Design review: a nanobody against a cyanobacterial LuxR family regulator

A tryptophan on a helix is the most distinctive residue of this site on the target, a LuxR family transcriptional regulator from Cyanophyceae.

Target sequence: MISITNTLPTTAVESPELNNANFKIKQLDFLQKVIEGLQDGILILTEIGEIVHANASAKSICSQISQGISQANFVPPVIWHHCKSLIDWSLFPNQHIILSDEIVLNKLNIFRLRVRWLDVDTLQRPCLLVTIENKCETLKNVAIAEVKKYDLTPREAEIWLLYRFNYSYKEIALQLYISLNTVKKHMKNIHAKRQANLHSEN

Starting nanobody (VHH): QVQLQESGGGLVQAGGSLRLSCAGSGRFSELNDNAWFRQAPGKEREFVSSIDTVFGITVYRDSVKGRFTIARDNAANAVYLQMNSLKPEDTAVYYCAAKGSYSKDKYWGQGTQVTVSS

Computed backbone of the complex, before any changes:
Amino acid sequence: MISITNTLPTTAVESPELNNANFKIKQLDFLQKVIEGLQDGILILTEIGEIVHANASAKSICSQISQGISQANFVPPVIWHHCKSLIDWSLFPNQHIILSDEIVLNKLNIFRLRVRWLDVDTLQRPCLLVTIENKCETLKNVAIAEVKKYDLTPREAEIWLLYRFNYSYKEIALQLYISLNTVKKHMKNIHAKRQANLHSEN
Amino acid sequence: QVQLQESGGGLVQAGGSLRLSCAGSGRFSELNDNAWFRQAPGKEREFVSSIDTVFGITVYRDSVKGRFTIARDNAANAVYLQMNSLKPEDTAVYYCAAKGSYSKDKYWGQGTQVTVSS
């Protein structure tokens, strides 16, 4: 469970016009913004795989996994099968289980799933909490920062991202539907911009 | 029509290793979702690990993650639990279980005793 007590507003000391209702509305809005801002995907599912809640990251990840083939209220089958293993082998809803495996979509998207039971009294039914981490996210963020730092063009940025994820020039050419010589030219320009940036930082 | 037989239990010193085996007979080849459970005296039976070869999924209890490894050998109709870095709290009767990947109907073995001494 994510602790939010250190980031929540304290009591009405911050404003004399605030009452308990306004304070609660601010807390709920803050908590929702925190959940929506997480890079990890957060899913809450019913015991049959129906989505109760999904943050923006989870929606994006599910869309990538489904490749446009999805049921709007249900989690993609590959994620559901991990959840189903937890459900099928649980003798009691609160048993501890760790998912040990990854979903590999490609070099840019390797997802670590964690599934556990969620004890939510207000739903009056057992629910599952699924967290989805993209193990590649740190390197993507570095590459995006480099695109801005070196002032790369949109095409150079596409090539640079793939290069940073260990795609060969030939693989980049195939992925982007361009010639190998075009990739080489863009990479030459990228490296020139990188070198110019390194000298200017002194 | 499916029988499961565990073996490989015994007495081992803390820090040691054991490998449990679960041999399946009959229509075991159709039961691609397999699990190990354990039960210590006076406690509820608890999940240890599972493997589903249809979906390529393995799951571990937090307390054994990194120390135990589950594997299935389809040719041998067997499931294994490699237990390393054993602790006295791992002392229990270990049960093999099997089911179809799309079913909740479970078959259970008779159990094998694992005792870890300090």

All structures and binding outcomes here are computed predictions, not measurements. Numbering runs sequentially along each chain and follows no antibody scheme. Each variant mutates the running best, initially the starting nanobody.

1. D33T+A35F changes two CDR1 residues that lie against target Trp89, with Asp33 also hydrogen-bonding to it. Carrying both mutations, the binder is predicted to bind far worse than the running best. The variant cannot be placed reliably. A lost hydrogen bond or crowding by the phenyl ring could be responsible, and the pair does not separate them.

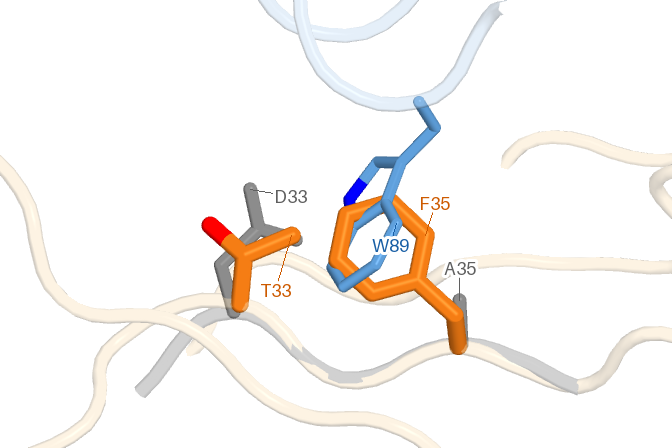
D33T+A35F overlaid on the earlier pose beside target Trp89, with old side chains gray, new ones orange and target residues blue. Dashes in these pictures mark polar contacts in a single prediction; the text counts only contacts that most of the models share.

2. I57S shrinks a CDR2 residue that rests on target His81 and His82. Against the running best, predicted binding is about equivalent. Ser57 only grazes His81, and binder Ser50 loses contact with target Trp89. The full bulk of isoleucine appears dispensable, but the mutation is not kept.

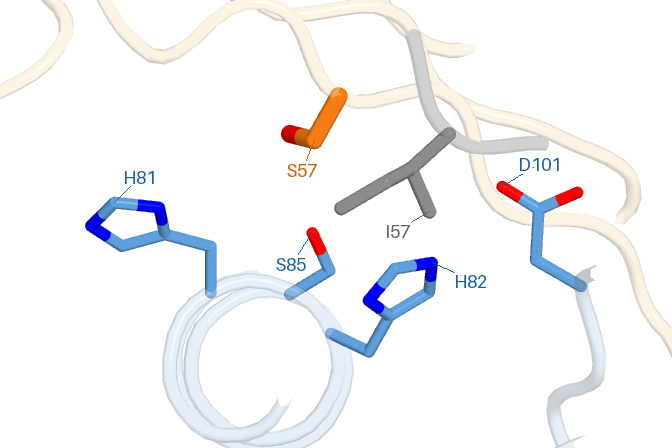
I57S with target His81, His82, Ser85 and Asp101.

3. F55Y+T58I alters CDR2, where Phe55 leans on target His81 and Thr58 brushes target Asp101. For predicted binding, the pair is detrimental. No dependable pose emerges, so contacts cannot explain the loss or assign it to either mutation.

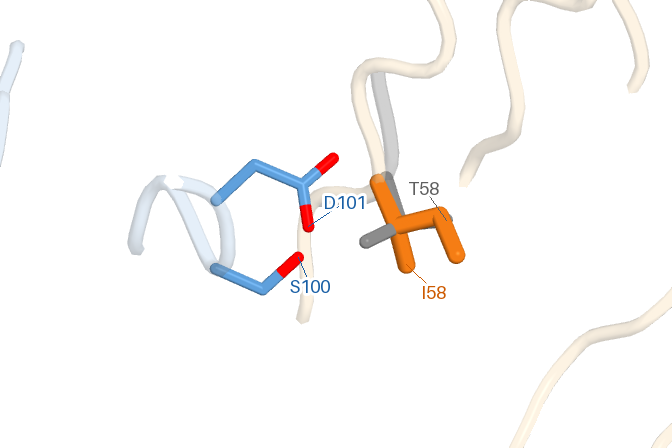
T58I overlaid on the earlier pose, with target Ser100 and Asp101.

4. Y102E replaces a CDR3 tyrosine that has no consistent target contact. With it, the binder is expected to bind better, and this variant becomes the running best. Glu102 lightly touches target Lys84. With so little direct contact, attraction between opposite charges is a plausible reason, especially as binder Lys99 also sits near that lysine.

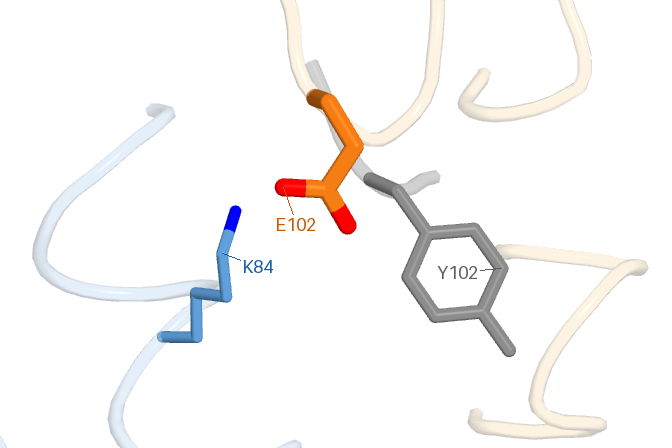
Y102E with target Lys84.

5. T58I, now alone, changes the CDR2 threonine that skims target His82 and Asp101. Compared with the running best, modelled binding is much the same, and Thr58 stays. Isoleucine makes the same faint contacts, suggesting that the threonine hydroxyl contributes little.

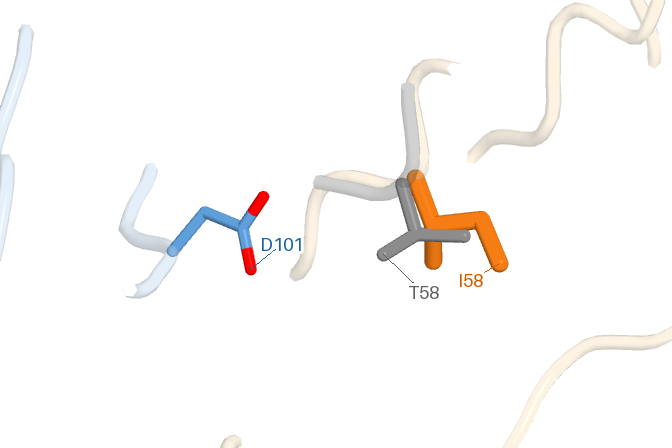
T58I with target Asp101.

6. F55Q puts a polar amide in place of the CDR2 ring lying on target His81. For binding to the target, the mutation is predicted to be neutral, and it is not retained. Gln55 still lies against His81 and adds a hydrogen bond to it, which may compensate for the lost aromatic surface.

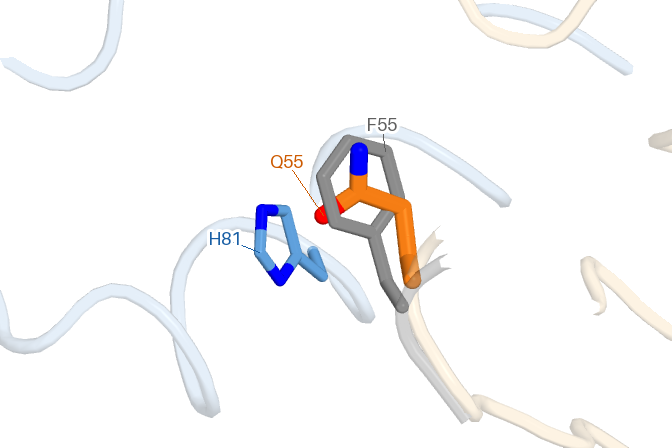
F55Q with target His81.

7. T58L places leucine at the CDR2 position in marginal contact with target His82 and Asp101. The resulting binder is predicted to bind like the running best, which stands. Contacts remain marginal, so this side chain probably has little opportunity to bury extra hydrophobic surface.

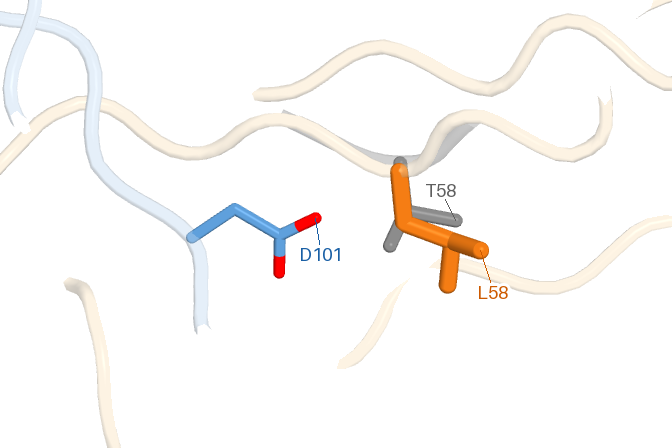
T58L with target Asp101.

8. D33N removes the charge from a CDR1 residue that sits near target Asp88 and both contacts and hydrogen-bonds to target Trp89. The computed comparison with the running best comes out about level, so Asp33 remains. Asn33 preserves both interactions with Trp89 and avoids the like-charge pairing, but binder Lys99 no longer nestles against Asp88. These effects may offset each other.

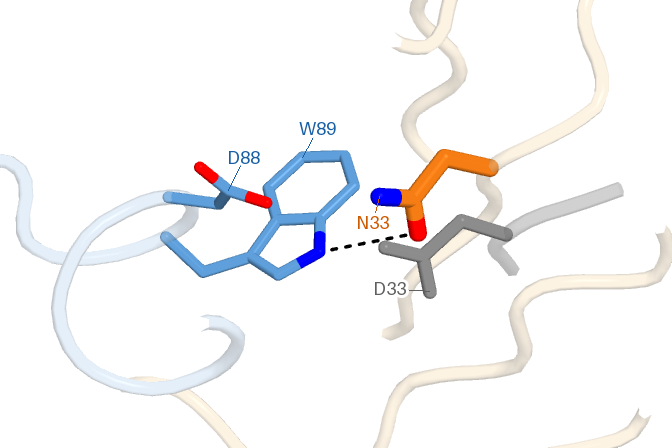
D33N with target Asp88 and Trp89.

9. D33G removes that same side chain, the hydrogen-bond partner of target Trp89, altogether. For predicted binding, this is severely detrimental, and the model settles on no reliable arrangement. Since asparagine is tolerated, the likely cause is lost contact and hydrogen bonding rather than lost charge. Glycine may also loosen the loop.

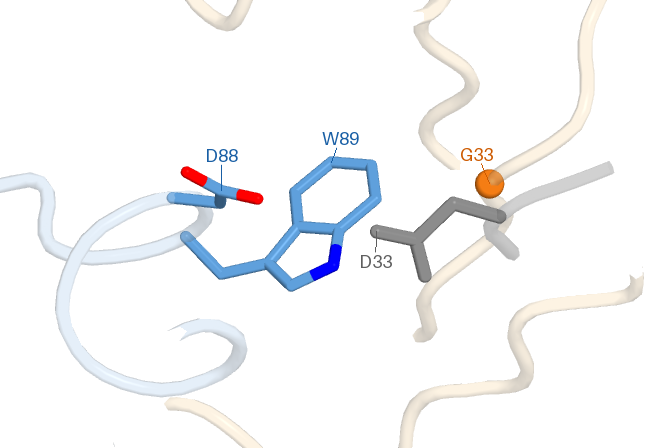
D33G with target Asp88 and Trp89.

10. I57V trims one carbon from the CDR2 side chain resting on target His81 and His82. Carrying I57V, the binder is predicted to bind better, and the mutation joins Y102E in the running best. Val57 retains contact with both histidines. The contacts do not explain the gain, though a shorter branched side chain may fit more easily against the helix.

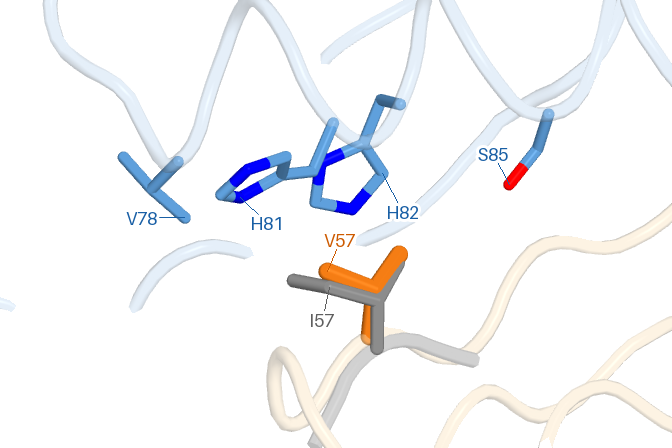
I57V with target Val78, His81, His82 and Ser85.

11. N34D introduces a negative charge at a CDR1 position that only just reaches target Trp89. Relative to the running best, expected binding is essentially unchanged, and Asn34 is kept. Asp34 is equally peripheral, which probably explains the indifference.

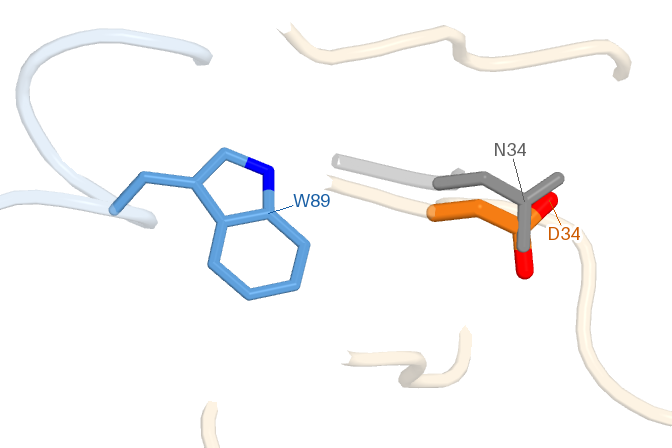
N34D with target Trp89.

12. A97W exchanges a CDR3 methyl group that meets target Trp89 for an indole ring. For modelled binding, the mutation is strongly detrimental. There is no trustworthy pose to inspect, but the new ring plausibly takes up space that the target's tryptophan needs.

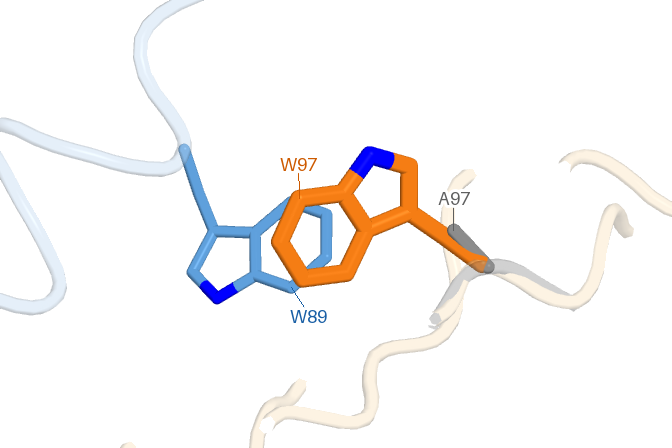
A97W overlaid on the earlier pose, with target Trp89.

13. V57K puts a long, positively charged side chain where CDR2 meets target His81 and His82. With it, the binder is predicted to bind far worse than the running best. Lys57 keeps only the His81 contact. Elsewhere, binder Asp33 loses its hydrogen bond and packing with target Trp89, and binder Lys99 is no longer near target Lys84. Accommodating lysine seems to shift the binder enough to disturb the tryptophan pocket.

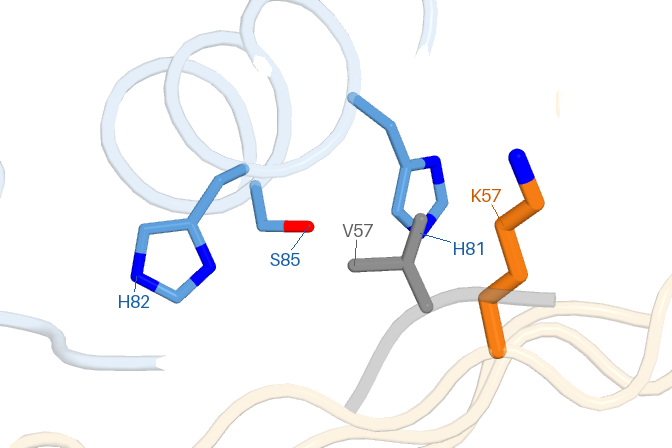
V57K with target His81, His82 and Ser85.

14. A35L+V57Q enlarges both the CDR1 alanine against target Trp89 and the CDR2 valine against target His81 and His82. Set beside the running best, the prediction is far worse. The binder has no credible placement, and neither mutation is isolated. Crowding of Trp89 would fit both variants that enlarge Ala35, although the longer glutamine could also contribute.

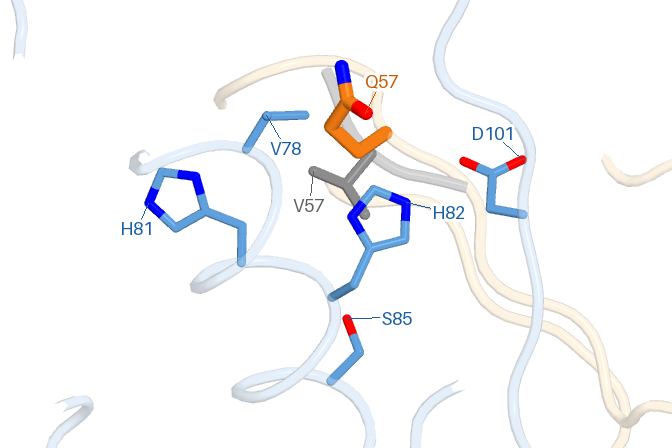
V57Q overlaid on the earlier pose, with target Val78, His81, His82, Ser85 and Asp101.

15. F55Y+V57T brings hydroxyl groups into CDR2, where Phe55 contacts target His81 and Val57 contacts target His81 and His82. For predicted binding, the pair is beneficial, and both are kept. Tyr55 and Thr57 hold the same partners. Similar shapes with added polarity may suit the histidines, but neither mutation can take the credit alone. F55Y also appears in the unfavorable pair with T58I, so its effect may depend on its neighbors.

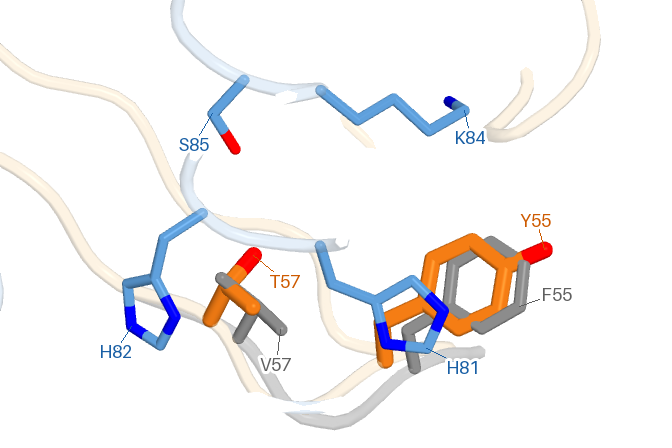
F55Y+V57T with target His81, His82, Lys84 and Ser85.

The best design overall carries F55Y+V57T+Y102E. It is predicted to bind far better than the starting nanobody, with moderate confidence in the modelled interface.

Final sequence: QVQLQESGGGLVQAGGSLRLSCAGSGRFSELNDNAWFRQAPGKEREFVSSIDTVYGTTVYRDSVKGRFTIARDNAANAVYLQMNSLKPEDTAVYYCAAKGSESKDKYWGQGTQVTVSS

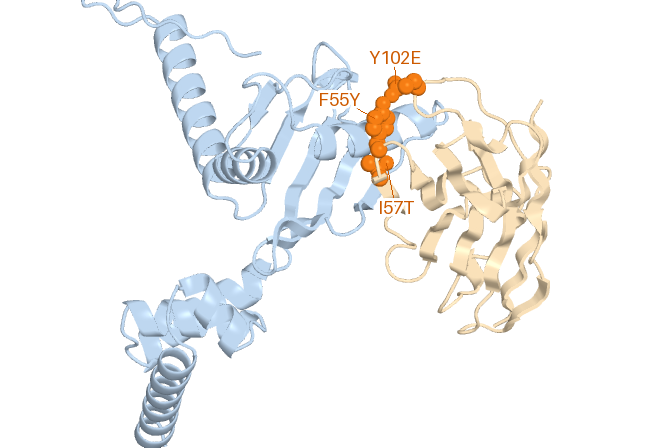
The final complex, with the target pale blue, the binder pale orange and side chains that differ from the start as orange spheres.

The predictions favor a binder that encloses target Trp89, here using Asp33, Ala35, Phe37, Phe47, Ser50, Ala97, Lys99 and Lys106. Binder position 33 suits a hydrogen-bonding aspartate or asparagine. Position 97 is best left small, as 35 probably is too.

At target His81 and His82, the predictions favor compact, branched valine or threonine at binder position 57, with threonine alongside Tyr55 faring best. Position 55 also accepts phenylalanine or glutamine. Near target Lys84, they favor glutamate at binder position 102.

The final model also has backbone hydrogen bonds from binder Thr58 and Tyr60 to target Asp101 and Leu99, respectively. Salt bridges join binder Asp62, Lys65 and Lys99 to target Arg114, Asp101 and Asp88, in that order, though no variant tests them directly. Hydrophobic replacements at binder position 58 and an acid at 34 bring no predicted gain. The changes to avoid are glycine at 33, lysine at 57, and bulk at 97 or, less certainly, at 35.